Q: How does a nanobody grip a site made of small strand side chains and polar, lysine-rich loops, with little to offer a hydrophobic anchor? The target is a bacterial FAS1-like dehydratase domain-containing protein.

Target: MAKKLLVYDELEVGRKFKPATYTLTKETIGKYAEAVEDRNPLYLDEAQAKNSAFKGLISHPTTAAIYSLASIMTEGEMPPGGIHAKQFFEFHTPARPGDALTTTATVVDKYIKREKKYVVFETTTVNQKGEKIVTGKMTAIIPQ

Starting nanobody: EVQLVESGGGLVQAGGSLRLSCVASGIELSDFYLAWYRQPPGNERDWVATIVDDNIFYADSVKGRFTVSRDNAKNTLYLQMNSLEPEDTATYYCWDRDNDIWGQGTLVTVSS

A model of the two together, with the target as the first chain:
């Protein structure tokens, strides 16, 4: 992928980003849980997780901060001075080891406030079966 | 009118092959998410395979035997089914997730 920067004037409302797929593994689930210091057995202990209401290991919910941006990041990086100003997530079905998580993103709003250029993205992540995993709304400041 | 129409189902002996087609009319098939599902008689609808952009995923029960492809010029999604088993007997549906449209289904019966 070419490494290009996101540009405010090119981010028209309604623009859809190419889908991006992130493969979730036991290793990535465990590493994320360890990194955020949440050692809940649901993320780390397959035997205990199988006896839970989830019937198996699940991904830590805030792993979505990693894979929910994937679609946007395949088409551009934050320019110098860019800020990830707000993030909202709505969680639906848990993500599990072996899932292929596909995220799409759409520009849903853009505005200038106090001379800062804001862009709002809506994201949707589904697994390989089309089940909705997480929806998100991300507000970024894109100075360029 | 917008619709998806599956075809190519029928009766086949175990070990045989069939190719299913799903033709969209009134809309272009989604570039994002298309899937095949099947509903065995008296059972719930089961996931078979998904094509997302350039990536294809299969249920374990069909991996290696079934192949998904698409032909954008014909607005058609295909399911090539090889080495069919009696357990593959079902009504097969295509699904365009982004448009939330299902086809009416095509029946596949695999005899022993």
């Amino acid at each position: 992928m070419a490494k290009k920067l996101l540009v405010y004037d090119e981010l028209e409302v309604g623009r859809k980003f190419k889908p991006a797929t992130y493969t979730l593994t036991k290793e990535t689930i465990g590493k994320y849980a360890e990194a955020v210091e949440d050692r809940n057995p649901l993320y780390l202990d397959e035997a205990q997780a199988k006896n839970s209401a989830f019937k198996g290991l699940i991904s830590h919910p805030t792993t979505a901060a990693i894979y929910s941006l994937a679609s946007i990041m395949t088409e551009g990086e934050m320019p110098p001075g860019g800020i990830h100003a707000k993030q909202f997530f709505e969680f639906h079905t848990p993500a599990r080891p072996g899932d292929a998580l596909t995220t799409t993103a759409t520009v849903v709003d853009k505005y200038i406030k106090r001379e800062k250029k804001y862009v709002v993205f809506e994201t949707t992540t589904v697994n390989q079966k089309g089940e909705k995993i997480v929806t998100g709304k991300m507000t970024a400041i894109i100075p360029q | 009118e917008v619709q998806l129409v599956e075809s190519g189902g029928g009766l086949v002996q175990a070990g045989g092959s069939l190719r299913l087609s799903c033709v969209a009319s009134g809309i272009e098939l989604s570039d994002f998410y298309l899937a095949w599902y099947r509903q065995p008689p008296g059972n719930e609808r089961d996931w078979v395979a998904t094509i997302v952009d350039d990536n294809i995923f299969y249920a374990d029960s069909v991996k290696g035997r079934f192949t998904v492809s698409r032909d954008n010029a014909k607005n058609t999604l295909y399911l090539q089914m090889n080495s069919l088993e009696p357990e593959d007997t079902a009504t097969y549906y295509c699904w365009d997730r982004d448009n939330d449209i299902w086809g009416q289904g095509t029946l596949v019966t695999v005899s022993s």

A: It starts out packing against the strands and hydrogen bonding to the backbone of the target's Q128 to G130 loop. All structures and outcomes here are computed, not measured. Numbering is sequential along each chain, without an antibody scheme. Each round makes replacements in the parent, the best binder so far.

Q: Round one is D31N in CDR1, where the aspartate has no steady target contact. What happens?

A: It ranks better and becomes the parent. The asparagine finds no steady partner either, so contacts don't explain the gain.

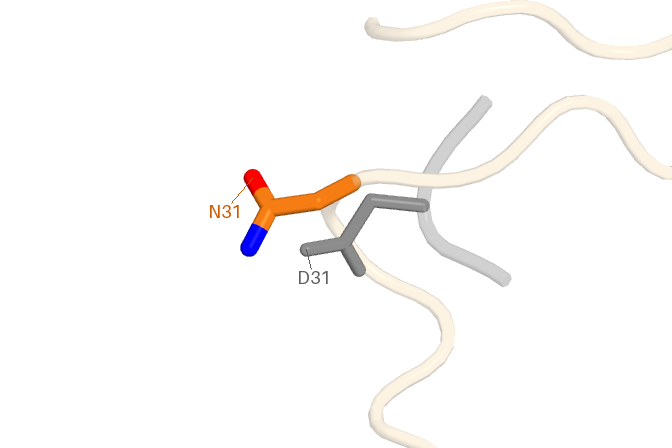
D31N, with the old side chain gray and the new orange; target residues, blue in the close-ups, are too distant to appear here. In every panel, a dashed line is a polar contact in that particular model; the text goes by what most predictions agree on, which may be fewer bonds.

Q: What about D53W/W95D? D53 in CDR2 forms a salt bridge with target K18, and W95 in CDR3 rests on target G130.

A: The pair ranks far worse, with no reliable binding pose. Losing either the charge pair or the aromatic surface could be responsible.

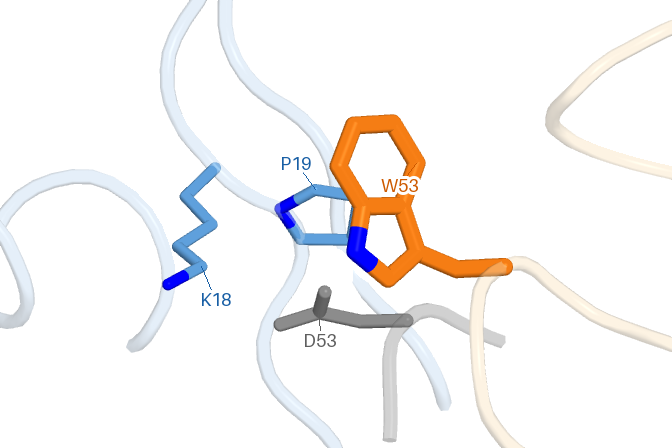
D53W beside target K18 and P19.

Q: And D53L alone, replacing that same partner of target K18?

A: Predicted affinity falls sharply, and the binder cannot be placed confidently. Leucine cannot pair with lysine, so this parent may depend on the salt bridge. D53 stays.

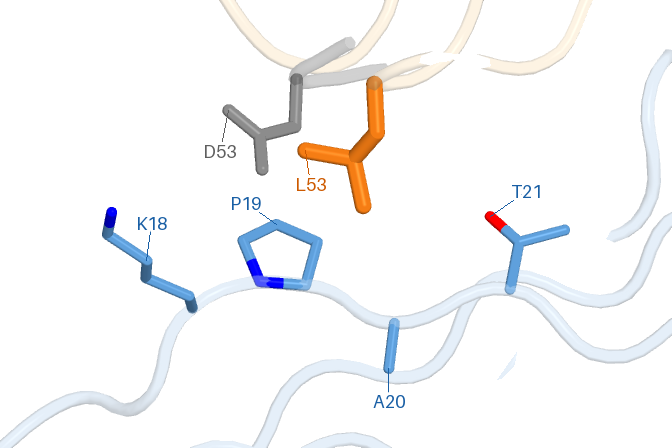
D53L with target K18, P19, A20 and T21.

Q: N55H changes a CDR2 residue that only grazes target T21. How does it fare?

A: It is predicted to be strongly deleterious, leaving the pose uncertain. The ring may fit poorly, though so faint an original contact explains little.

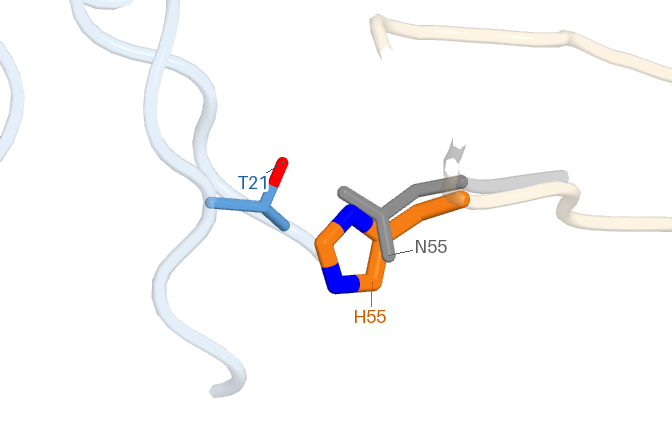
N55H laid onto the parent's pose, near target T21.

Q: Next is Y33L in CDR1. The tyrosine lies against target V126 and G130 and hydrogen bonds to the backbone of N127, Q128 and G130.

A: This ranks better and is carried forward. Leucine keeps only the G130 contact, while binder F32 gains packing against target T102, T104 and V126, and binder F57 loses target T21. The smaller side chain may let CDR1 settle onto the strands, outweighing the lost hydrogen bonds.

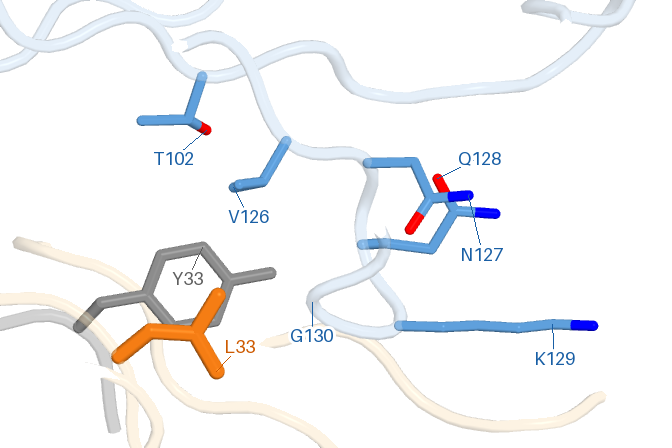
Y33L with target T102 and V126 through G130.

Q: What does T50Y do? This CDR2 threonine touches target Q128 and hydrogen bonds to its backbone.

A: It is predicted to be very harmful, and no dependable pose emerges. Tyrosine probably carries its hydroxyl too far out to replace that bond.

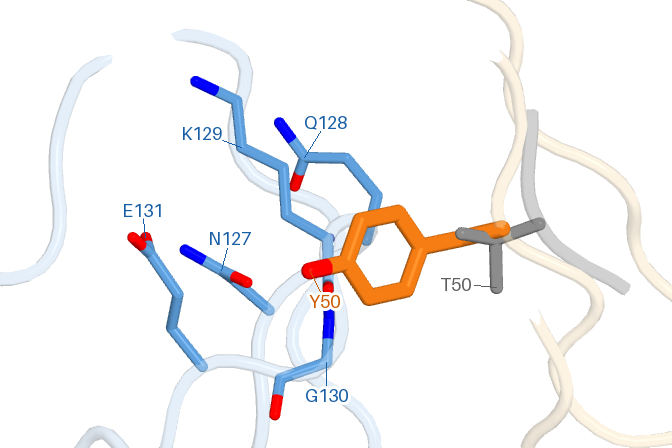
T50Y laid onto the parent's pose, beside target N127 through E131.

Q: Round seven is D53F. In the current parent, the aspartate simply sits against target P19.

A: The replacement is predicted to be neutral and is not kept. Phenylalanine contacts target K18 and P19. With no salt bridge left to lose, the position seems to tolerate a hydrophobic side chain.

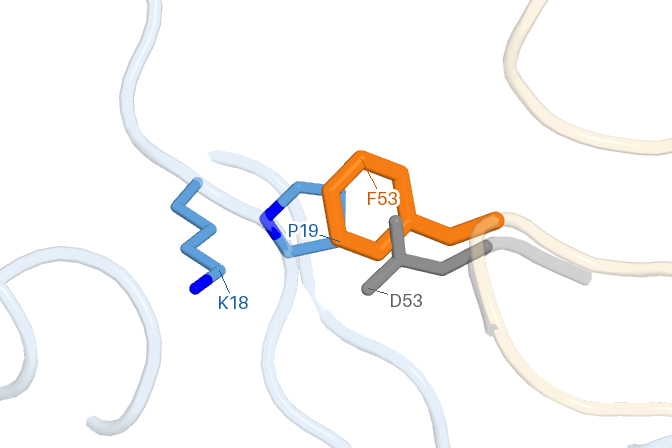
D53F beside target K18 and P19.

Q: How about F32E/D53L? F32 in CDR1 covers target P19, T102, T104 and V126, while D53 touches P19.

A: Predicted affinity rises, making this the parent. E32 only brushes target K16, and L53 rests on P19. Binder L33 moves from target G130 to T102, binder V52 and N55 gain target P19 and T21 respectively, and binder T50 loses its packing against Q128.

The interface appears to shift toward the strands, but neither replacement can be credited alone. D53L is predicted to be very harmful in round three, so its effect probably depends on its neighbours.

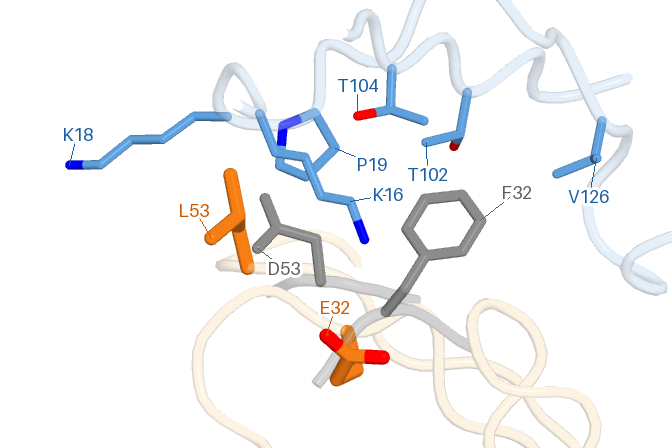
F32E/D53L with target K16, K18, P19, T102, T104 and V126.

Q: D98 in CDR3 now forms a salt bridge with target K16. What comes of D98F?

A: The ranking hardly moves, so the parent stays. The ring spreads over target T102, T104, T124 and V126, but binder V52 loses T102, and binder N55 and F57 lose T21. Binder R97 also approaches the like-charged target K132. Gains and losses plausibly cancel.

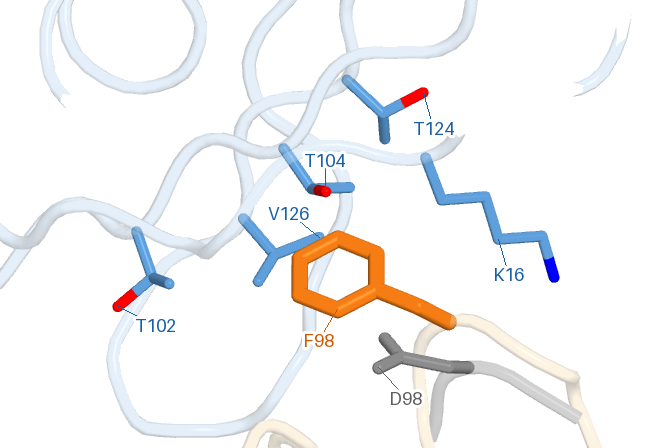
D98F with target K16, T102, T104, T124 and V126.

Q: And F57Y/D98F? Besides that salt bridge, it changes a CDR2 ring lying against target T21, A100 and Q128.

A: It ranks level with the parent and is set aside. Y57 keeps A100 and Q128, F98 covers the same strand patch, and binder N31 reaches target K18. CDR2 again loses its contacts with target T21 and T102, perhaps offsetting the new packing.

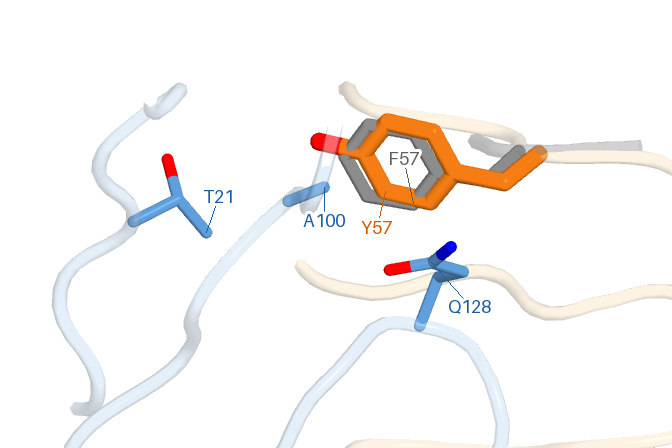
F57Y, from F57Y/D98F, with target T21, A100 and Q128.

Q: What does F57Y do by itself, starting from those same ring contacts?

A: It is predicted to be harmless, though it is not adopted. Tyrosine holds target A100 and Q128, while both it and binder N55 lose T21. Binder E32 gains a salt bridge with target K16. There seems to be room for the hydroxyl.

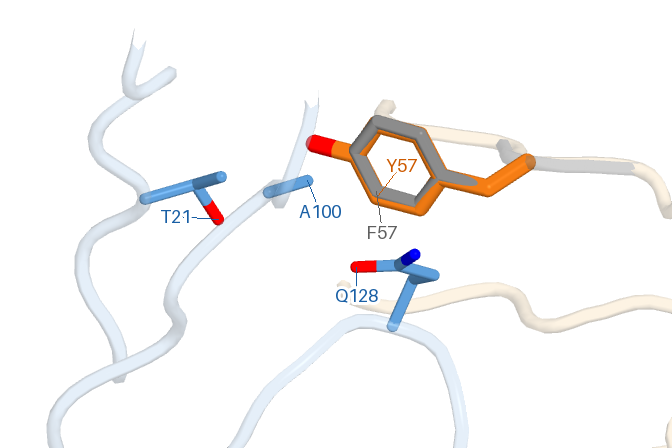
F57Y near target T21, A100 and Q128.

Q: And F57L, at the same spot?

A: That ranks far worse. Leucine also keeps target A100 and Q128 and loses T21, so the list of partners cannot explain its difference from tyrosine. A broad, flat aromatic face is probably what matters.

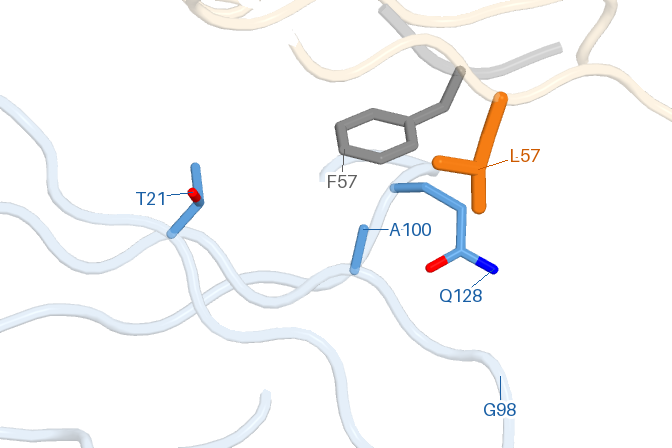
F57L with target T21, G98, A100 and Q128.

Q: S30E puts a charge at a CDR1 position with no lasting target contact. Does it matter?

A: Predicted affinity is about unchanged, and S30 stays. The glutamate has no steady partner, although binder E32 pairs with target K16.

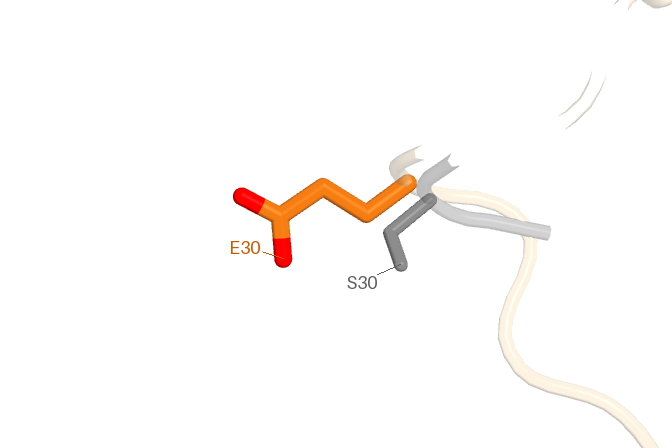
S30E, with no target residue close enough to draw.

Q: What of I56T, at a CDR2 position that also lacks a steady contact?

A: It is predicted to be neutral and is not retained. Threonine likewise stays clear of the target, and binder N55 loses target T21 at no evident cost.

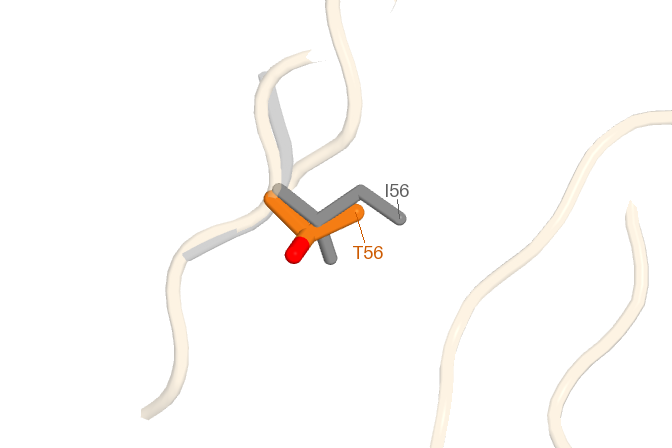
I56T, with no target residue within drawing range.

Q: Next comes T50H/R97T. T50 hydrogen bonds to the target's Q128 backbone, while R97 in CDR3 touches target G130 and bonds to its backbone.

A: Predicted affinity falls steeply, with no trustworthy pose. The hold on the loop is probably disrupted, though either replacement could be to blame.

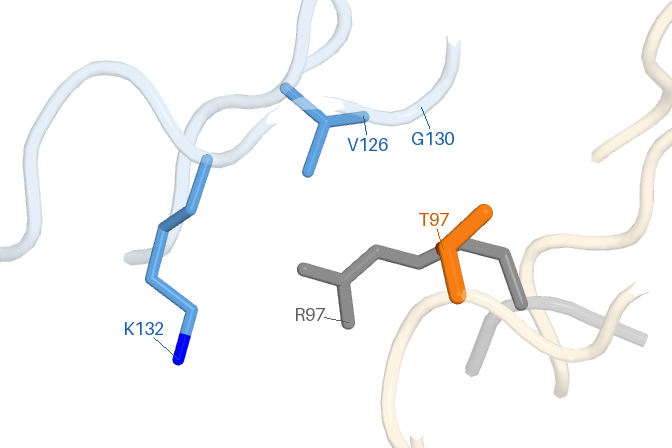
R97T with target V126, G130 and K132.

Q: How does E28S/D98F fare? E28 in CDR1 has no stable contact, and D98 pairs with target K16.

A: It ranks about the same, leaving the parent in place. S28 makes no steady contact. F98 again covers target T102, T104, T124 and V126 while binder V52 loses T102 and binder N55 loses T21, apparently an even trade.

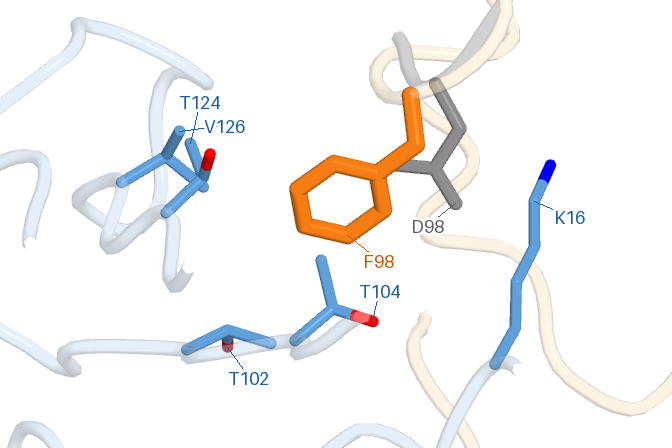
D98F, from E28S/D98F, with target K16, T102, T104, T124 and V126.

Q: D54E lengthens a CDR2 side chain that has no regular target partner. Any effect?

A: It is predicted to be harmless but is not kept. Glutamate preserves the charge and still engages nothing, which likely explains the tie.

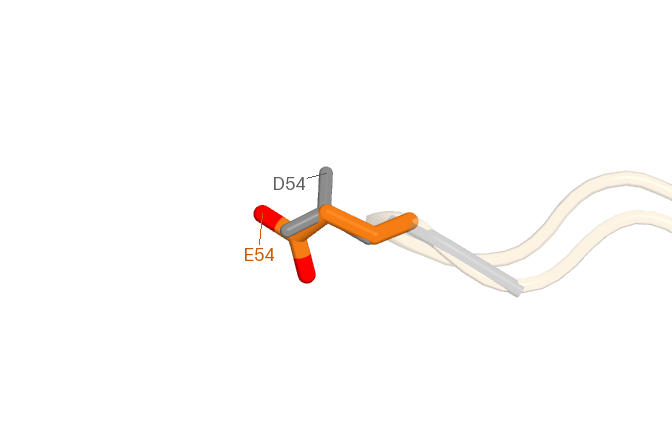
D54E, with no target residue near enough to show.

Q: And N31R, where the CDR1 asparagine just skims target K18 and P19?

A: Predicted affinity holds steady, so N31 remains. Arginine lies along target K18 and forms a salt bridge with target E75, and binder L53 also gains K18. An exposed charge pair may barely repay the cost of shedding water, especially beside a lysine.

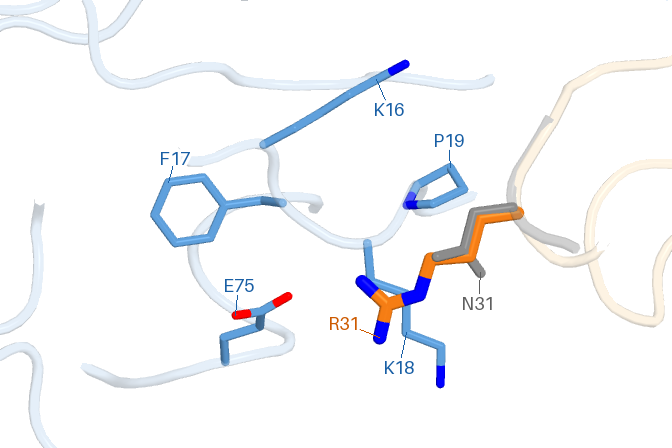
N31R with target K16, F17, K18, P19 and E75.

Q: Which design ranks best overall?

A: The one carrying D31N/F32E/Y33L/D53L. It ranks far better than the start, and its interface is predicted with moderate confidence.

Final nanobody: EVQLVESGGGLVQAGGSLRLSCVASGIELSNELLAWYRQPPGNERDWVATIVLDNIFYADSVKGRFTVSRDNAKNTLYLQMNSLEPEDTATYYCWDRDNDIWGQGTLVTVSS

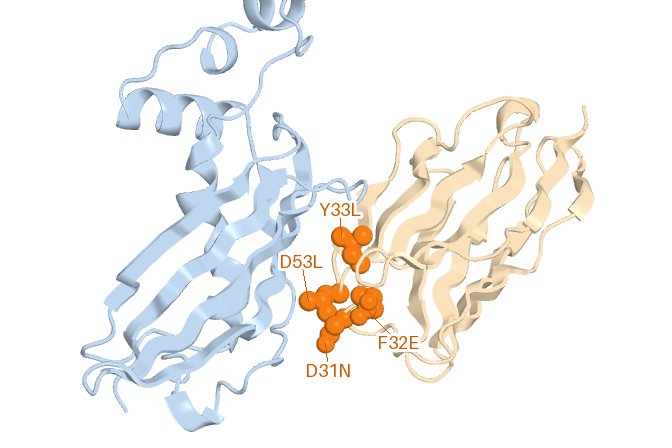
The final complex, with the target pale blue, the binder pale orange and side chains that differ from the start as orange spheres.

Q: So what does this target want from a binder?

A: The predictions favor hydrogen bonds to its loop backbone: from binder W47 and T50 to target Q128, Y37 to K129, and R97 to G130, where binder W95 also packs. Toward the strands, they favor compact hydrophobic side chains, binder L33, V52 and L53, over target T102 and P19, with L53 favored in the company of E32. Binder position 57 calls for an aromatic ring against target A100 and Q128. Position 98 can either pair an acid with target K16 or lay a ring on the strands.

They argue against bulky rings at binder position 50, histidine at 55, leucine at 57, and removing D53 while it still pairs with target K18. Extra contacts bring little predicted benefit when they displace existing ones.